# Reading a nanobody interface on ATP synthase subunit F

Our target was subunit F of the V-type ATP synthase from Desulfurococcus. The site combined a stretch of beta strand with neighbouring helices and loops, and the binder was a nanobody of 122 residues.

The target sequence: MRKGRVLVIGDEYLALIGAAGGAHSIVYHNCGETTGKLREVASDYAVLITYKDILSECREILSLIDEEKTLIVELEKPREVSEARVREYYTEIARRYLGMEIPV

The starting nanobody: QVQLVESGGGVVQPGRSLRLSCAASGFTFNNGQMGWYRQAPGKQRELVASILLFTGATNYADSVKGRFTISRDNSKNTMYLQMNSLKPEDTAVYYCATSDLIGPLSESDYHWGQGTQVTVSS

The predicted pose of the binder on its target:
Amino acid sequence: MRKGRVLVIGDEYLALIGAAGGAHSIVYHNCGETTGKLREVASDYAVLITYKDILSECREILSLIDEEKTLIVELEKPREVSEARVREYYTEIARRYLGMEIPV
Amino acid sequence: QVQLVESGGGVVQPGRSLRLSCAASGFTFNNGQMGWYRQAPGKQRELVASILLFTGATNYADSVKGRFTISRDNSKNTMYLQMNSLKPEDTAVYYCATSDLIGPLSESDYHWGQGTQVTVSS
Repeated sequence: MRKGRVLVIGDEYLALIGAAGGAHSIVYHNCGETTGKLREVASDYAVLITYKDILSECREILSLIDEEKTLIVELEKPREVSEARVREYYTEIARRYLGMEIPV
Repeated sequence: QVQLVESGGGVVQPGRSLRLSCAASGFTFNNGQMGWYRQAPGKQRELVASILLFTGATNYADSVKGRFTISRDNSKNTMYLQMNSLKPEDTAVYYCATSDLIGPLSESDYHWGQGTQVTVSS
């Protein structure tokens, strides 16, 4: 088990799943708002989970994270709109990165 | 820097109502979570009500469900607690709390107001 906290930066779904799994979460709306919030939190996270699209739009997130100390996990945002398939996707993310089972 | 100022506390008779306000500065009501906590003399601070800011989803302590309502006005950067049917056991200092983070938080993850006294007595 990795020591340290997990930070999730994502849409509403990823942020809520991360929070339910015991991570700290931020809902991403735009780069300026998100980086402003990141400067106020301690950068002692062991893992950052976020979407590739978010990092493409906001590379500044990486400048605020020590990549030598923090594992960066870049996810593809799911394209499926079905609630069951989206839930399945986030259940697997929670299992793989948060060490929890999410009831279906 | 985040500053929170509670107001609206006072002394009231049982069964009456009060509305608490929490004016926030340096904090945007579009992300994270906010809540009301209270602390009675000799007791630990306890959650009363909370709200997830991006969804509006609310959570209440069992002891206040049906009597208290948390709400917010984003244009005024203000959170409210409507307290109806007040009881003597609601007597406490009420604190506003905010965080830019969602998830399991400790007291150090919040910004805290200085508190407002609510006293319910006959």

On the target, the strand ran from His24 to Val27, with Glu12, Leu16 and Ala19 in one helical stretch and Glu33, Lys37 and Glu40 in another. Numbering is sequential along each chain and follows no antibody scheme.

Every structure and outcome here was computed, so treat them as plausible predictions that no experiment has checked. Each trial made one substitution in the best design so far, which we will call the reference.

## 1. Isoleucine 102 to tyrosine

We began in the nanobody's third binding loop, CDR3. Ile102 rested against the target's Ala19 and Ser25 and shared a backbone-to-backbone hydrogen bond with Ser25. With tyrosine, predicted affinity decreased. The variant could not be placed reliably, so we can only infer that the ring was too bulky here.

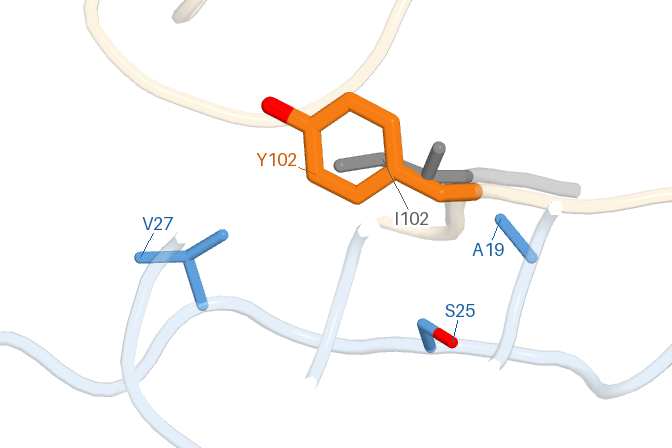
Isoleucine 102 (gray) to tyrosine (orange), with the target's Ala19, Ser25 and Val27 in blue. Each close-up shows one of several predicted models, with close polar atoms joined by dashes; only those that persist from model to model count as bonds in the text.

## 2. Asparagine 30 to arginine

Over in CDR1, Asn30 formed a hydrogen bond with the target's Glu33. Arginine left predicted binding essentially unchanged, and the reference stayed. Arg30 made a salt bridge to Glu33 and lay against target His29, while the binder's Asn31 gained a hydrogen bond to that histidine. Perhaps the cost of desolvating and ordering a long, charged side chain cancelled those gains.

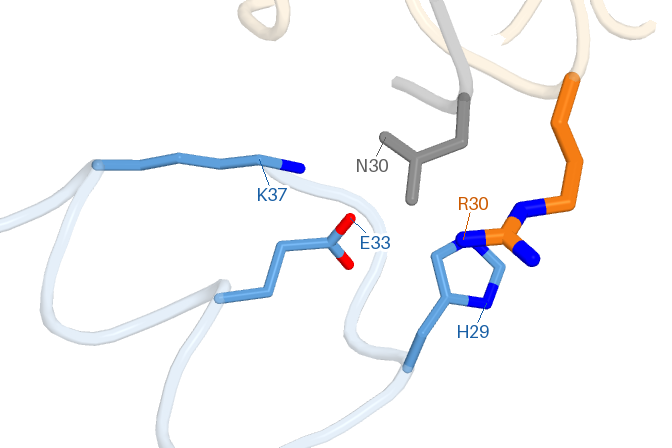
Asparagine 30 to arginine, beside target His29, Glu33 and Lys37.

## 3. Leucine 101 to phenylalanine

Leu101, in CDR3, nestled against His24, Ile26 and Val41 of the target. Phenylalanine was computed to be strongly unfavorable, and no dependable bound arrangement emerged. Both side chains are hydrophobic, so the likely problem was the size and rigid shape of the ring.

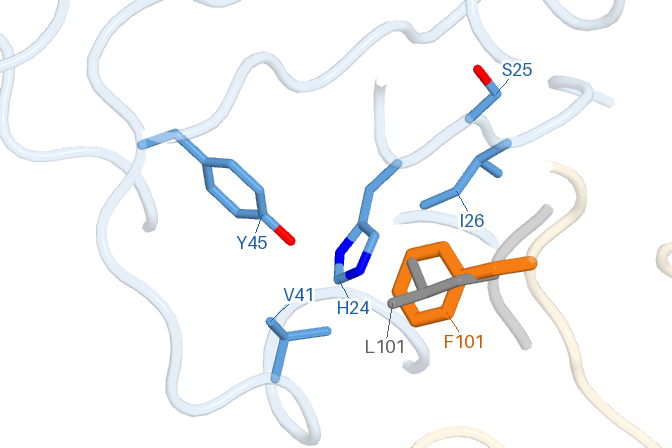
Leucine 101 to phenylalanine, among target residues including His24, Ile26 and Val41.

## 4. Glycine 103 to valine

Further along CDR3, Gly103 only grazed the target's Ala19 and Ala23. Predicted affinity decreased sharply with valine, leaving no trustworthy complex to inspect. Glycine fits tight spaces and adopts backbone angles that other residues resist, and either property may have mattered.

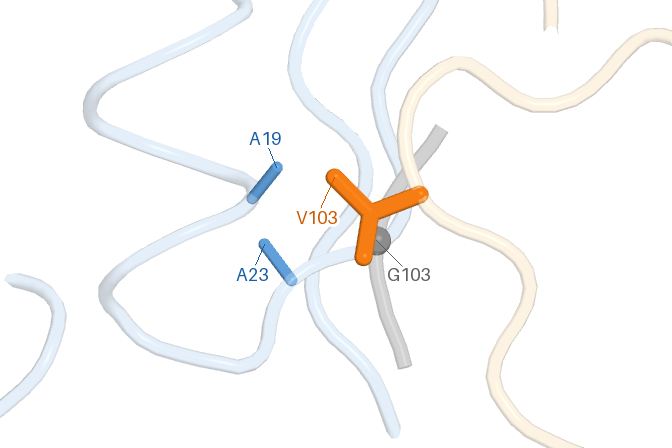
Glycine 103 to valine, laid onto the reference pose near target Ala19 and Ala23.

## 5. Leucine 101 to valine

This substitution shortened the leucine that touched the target's His24, Ile26 and Val41. Predicted binding was about the same, so leucine stayed. Val101 kept His24 and Ile26 but no longer reached Val41, and the binder's Asp100 gained a salt bridge to target Lys37. Either the Val41 contact mattered little or the salt bridge made up for it.

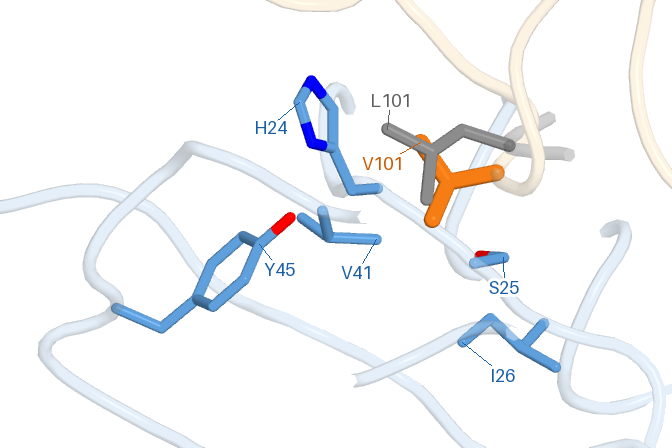
Leucine 101 to valine, with target His24, Ile26 and Val41.

## 6. Leucine 101 to arginine

The same leucine, lying against target His24, Ile26 and Val41, next became a long, positively charged residue. Predicted binding was greatly reduced, and the nanobody's placement became uncertain. Together with phenylalanine and valine, this suggested a largely nonpolar patch suited to a modest aliphatic side chain.

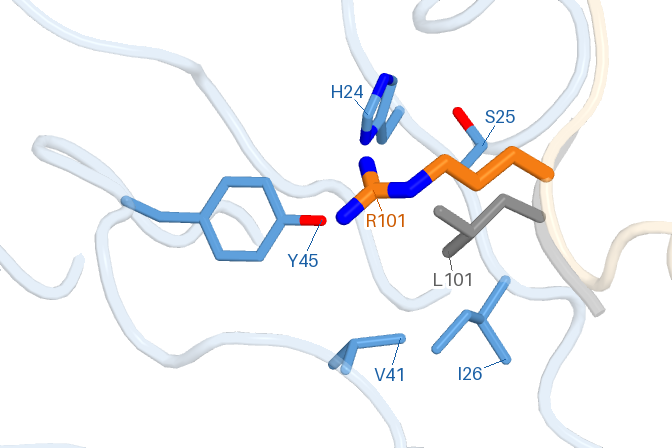
Leucine 101 to arginine, laid onto the reference pose by target His24, Ile26 and Val41.

## 7. Isoleucine 102 to histidine

We returned to Ile102 and its contacts with the target's Ala19 and Ser25. Histidine was computed to be unfavorable, with no reliable picture of its contacts. As with tyrosine, a flat ring bearing polar atoms was probably a poor replacement for a compact, branched hydrocarbon.

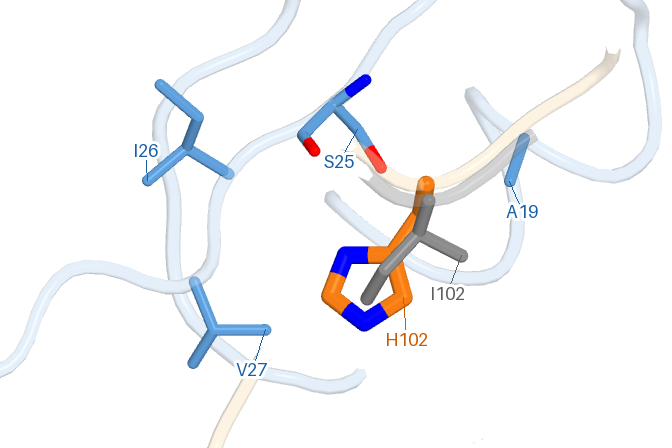
Isoleucine 102 to histidine, alongside target Ala19, Ser25, Ile26 and Val27.

## 8. Phenylalanine 54 to isoleucine

In CDR2, Phe54 lay across the target's Glu12, Leu16 and Val27. With isoleucine, predicted affinity increased, and this variant became the reference. Ile54 retained Glu12 and Val27 while giving up Leu16. The contacts alone did not explain the gain, although a smaller, branched side chain may have fitted more comfortably.

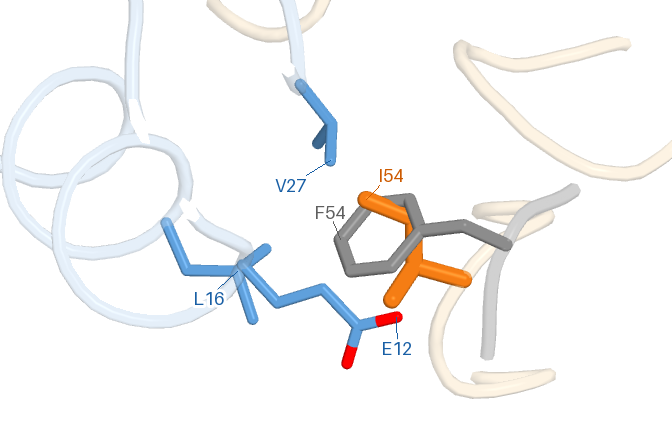
Phenylalanine 54 to isoleucine, with target Glu12, Leu16 and Val27.

## 9. Glycine 103 to isoleucine

On the new reference, Gly103 still made only glancing contact with target Ala19 and Ala23. Isoleucine reduced predicted binding severely, and no convincing complex was obtained. Like valine, it branches close to the backbone and may have crowded the loop where it passed the target.

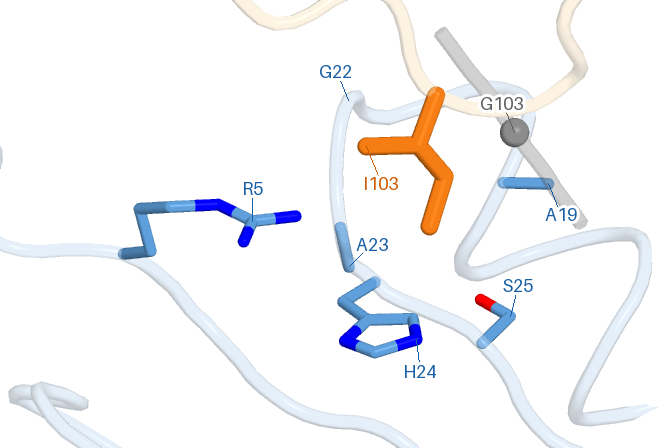
Glycine 103 to isoleucine, amid target residues including Ala19, Gly22 and Ala23.

## 10. Glycine 103 to proline

Proline offered different chemistry at the glycine that skimmed target Ala19 and Ala23, since its ring restrains the backbone. It was computed to be highly unfavorable, and the binding geometry was unresolved. All three replacements were consistent with a need for glycine's small size or its conformational freedom.

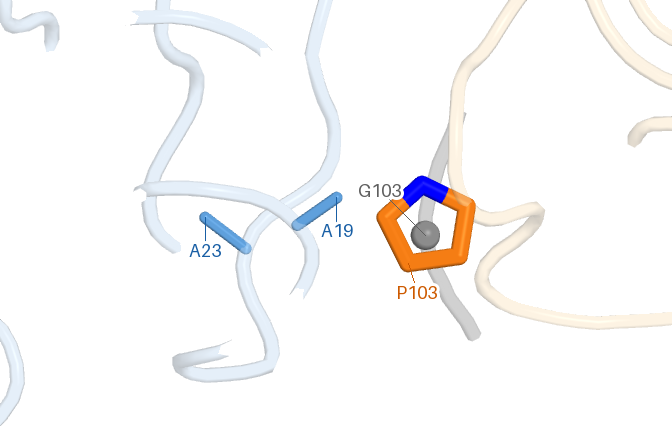
Glycine 103 to proline, overlaid on the reference pose with target Ala19 and Ala23.

## 11. Isoleucine 102 to serine

Here a small polar residue replaced the isoleucine that met the target's Ala19 and Ser25. Predicted affinity decreased steeply, with no credible bound structure. Serine could in principle make the same backbone hydrogen bond, so the nonpolar side chain probably mattered too. Rings may have fitted badly here, while serine supplied too little packing.

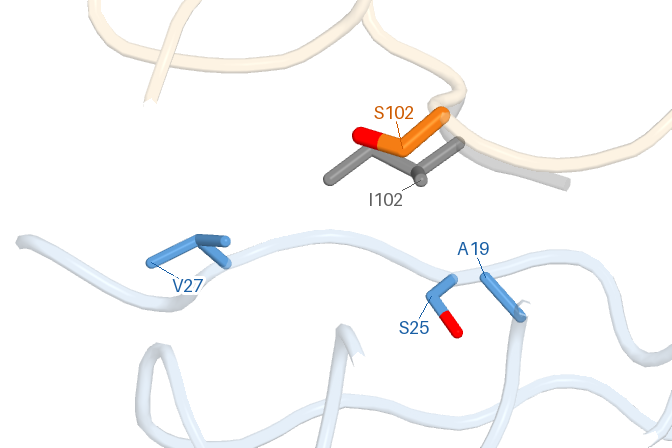
Isoleucine 102 to serine, overlaid on the reference pose with target Ala19, Ser25 and Val27.

## 12. Asparagine 31 to methionine

Asn31, in CDR1, hydrogen-bonded to the backbone of target Val27 and touched both Val27 and His29. Methionine reduced predicted binding. Met31 still touched both residues, and the binder's Ile102 picked up target Ala15, but the hydrogen bond was gone. Packing apparently could not replace that directional interaction.

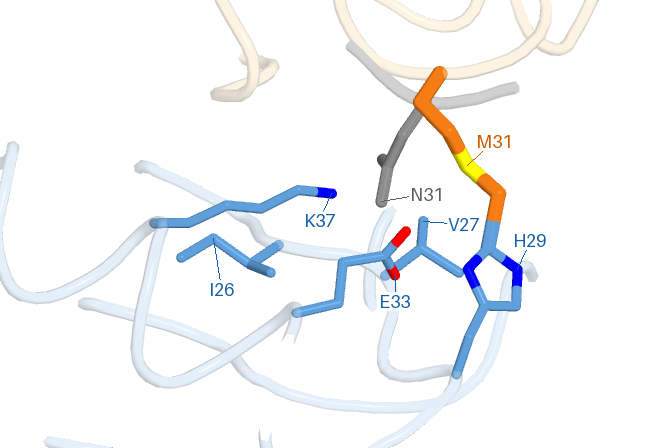
Asparagine 31 to methionine, near target Val27, His29 and Glu33.

## 13. Isoleucine 54 to histidine

Back in CDR2, Ile54 sat against the target's Glu12 and Val27. Histidine brought a large decrease in predicted affinity. His54 touched only Glu12, and the binder's Asn31 also lost its packing against Val27. Because phenylalanine and isoleucine had both reached Val27, nonpolar cover for that valine looked important.

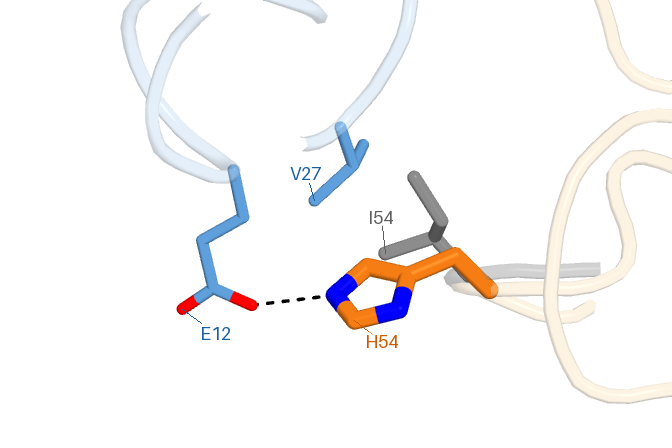
Isoleucine 54 to histidine, beside target Glu12 and Val27.

## 14. Threonine 55 to asparagine

Next door, Thr55 leaned on the target's Leu16. Predicted binding was improved by asparagine, which joined Ile54 in the reference. Asn55 only brushed Glu12 and Leu16, while the binder's Asp109 gained a hydrogen bond to target Ser43. These contacts offered no clear explanation, though a polar amide may have suited the neighbourhood of Glu12.

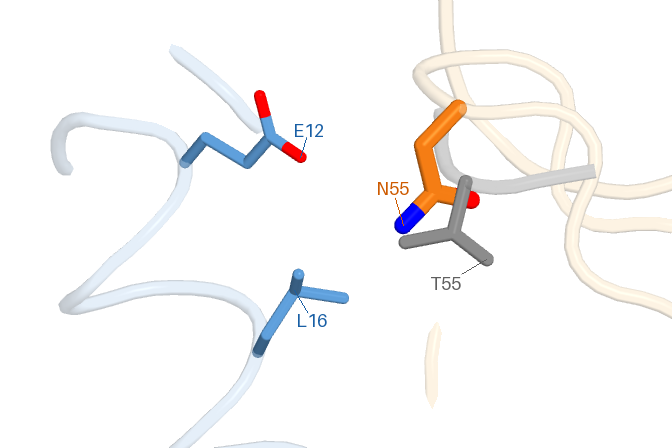
Threonine 55 to asparagine, with target Glu12 and Leu16.

## 15. Aspartate 100 to leucine

Asp100, in CDR3, lay against target Lys37 and formed a salt bridge with it, but also sat near the negatively charged Glu40. Leucine was computed to be favorable and was carried forward into the reference.

Leu100 packed against the target's Ile26, Glu33 and Lys37. Nearby, the binder's Asn31 gained packing and a hydrogen bond with Glu33, and its Leu101 traded target Val41 for Lys37. The bond from binder Asp109 to target Ser43 disappeared. Relief of charge repulsion and added nonpolar contact probably outweighed the lost salt bridge. Remember that lysine and glutamate have hydrocarbon stems on which a leucine can rest.

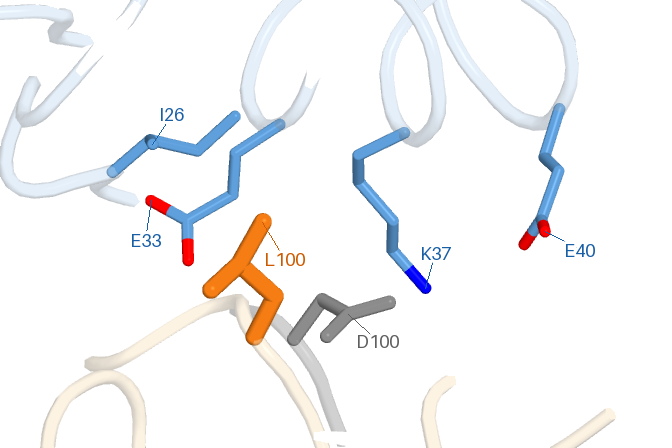
Aspartate 100 to leucine, among target Ile26, Glu33, Lys37 and Glu40.

## 16. Serine 99 to tyrosine

One step earlier in CDR3, Ser99 made only faint contact with the target's Lys37. With tyrosine, predicted binding was much reduced, and the complex could not be modelled with confidence. A large ring may have displaced the adjoining loop residues, since a light contact need not mean spare room.

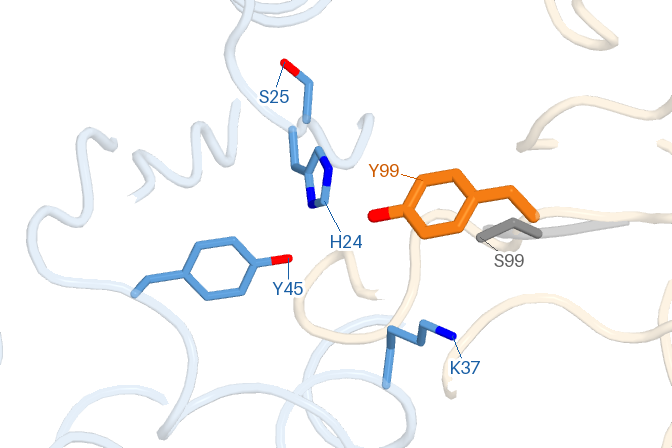
Serine 99 to tyrosine, laid onto the reference pose near target His24, Ser25, Lys37 and Tyr45.

## 17. Asparagine 31 to lysine

By now Asn31 touched the target's His29 and Glu33, with hydrogen bonds to Glu33 and the Val27 backbone. Predicted affinity decreased greatly with lysine. Lys31 formed a salt bridge to Glu33 and both touched and hydrogen-bonded to His29, yet it lost the bond to Val27. Methionine had lost the same bond, which pointed to it as the likely reason asparagine was preferred.

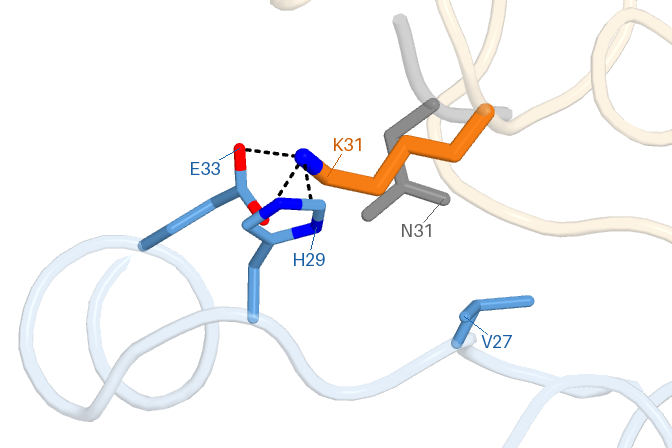
Asparagine 31 to lysine, beside target Val27, His29 and Glu33.

## 18. Leucine 100 to proline

Leu100 was in contact with the target's Ile26, Glu33 and Lys37. Proline was computed to be unfavorable, so leucine remained. Pro100 touched Lys37 and Glu40 but missed Ile26 and Glu33. Elsewhere in the binder, Asn31 stopped packing against Glu33, Leu101 shifted from Lys37 back to Val41, and Asn31 and His111 gained hydrogen bonds to target Lys37 and Glu40, respectively. Since proline is also uncharged, leucine's advantage probably lay in its reach or its less constrained backbone.

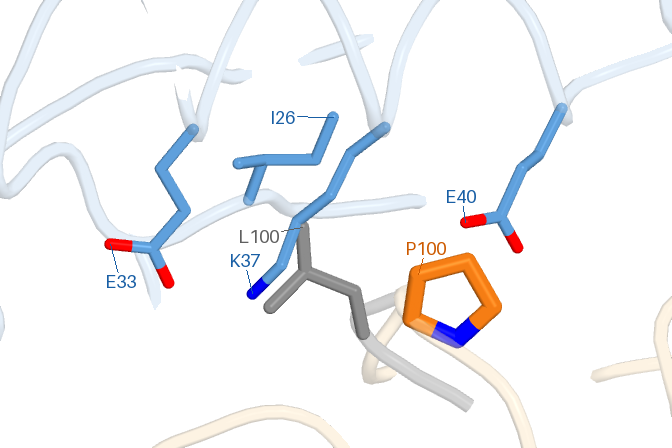
Leucine 100 to proline, with target Ile26, Glu33, Lys37 and Glu40.

## What this target wants from a binder

The best design carried phenylalanine 54 to isoleucine, threonine 55 to asparagine and aspartate 100 to leucine. Its predicted binding was greatly improved over the start, and its interface was modelled with confidence.

Its sequence: QVQLVESGGGVVQPGRSLRLSCAASGFTFNNGQMGWYRQAPGKQRELVASILLINGATNYADSVKGRFTISRDNSKNTMYLQMNSLKPEDTAVYYCATSLLIGPLSESDYHWGQGTQVTVSS

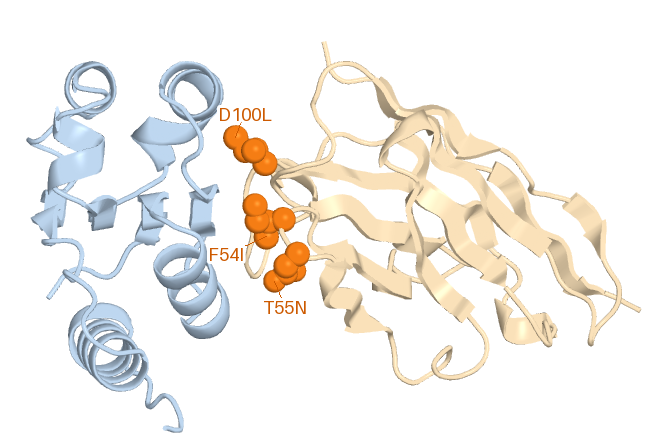
The whole final complex, with the target pale blue, the binder pale orange and side chains that differ from the start as orange spheres.

The predictions favored a CDR3 that laid aliphatic side chains along the target's strand. Leu100 and Leu101 shared target Ile26 and Lys37, and valine had been tolerated at 101. Ile102 covered target Ala15 and Ala19 while pairing its backbone with Ser25, and Gly103 was preferred to every replacement tried. The binder's Pro104 and Leu105 engaged target His24, and its Asp109 formed a salt bridge with target Arg5, although these positions were never varied.

In the other loops, the predictions favored asparagine at 31, bonded to the target's Val27 backbone, and a branched nonpolar residue at 54 against that same valine. At 55 they preferred asparagine, which in the final model hydrogen-bonded to target Glu12.

They argued against aromatic rings at binder positions 99, 101 and 102, arginine at 101, serine at 102, histidine at 54, and aspartate or proline at 100. New salt bridges to target Glu33 brought no predicted gain, so the better guide was well-fitted aliphatic packing with the hydrogen bonds to the target's backbone kept intact.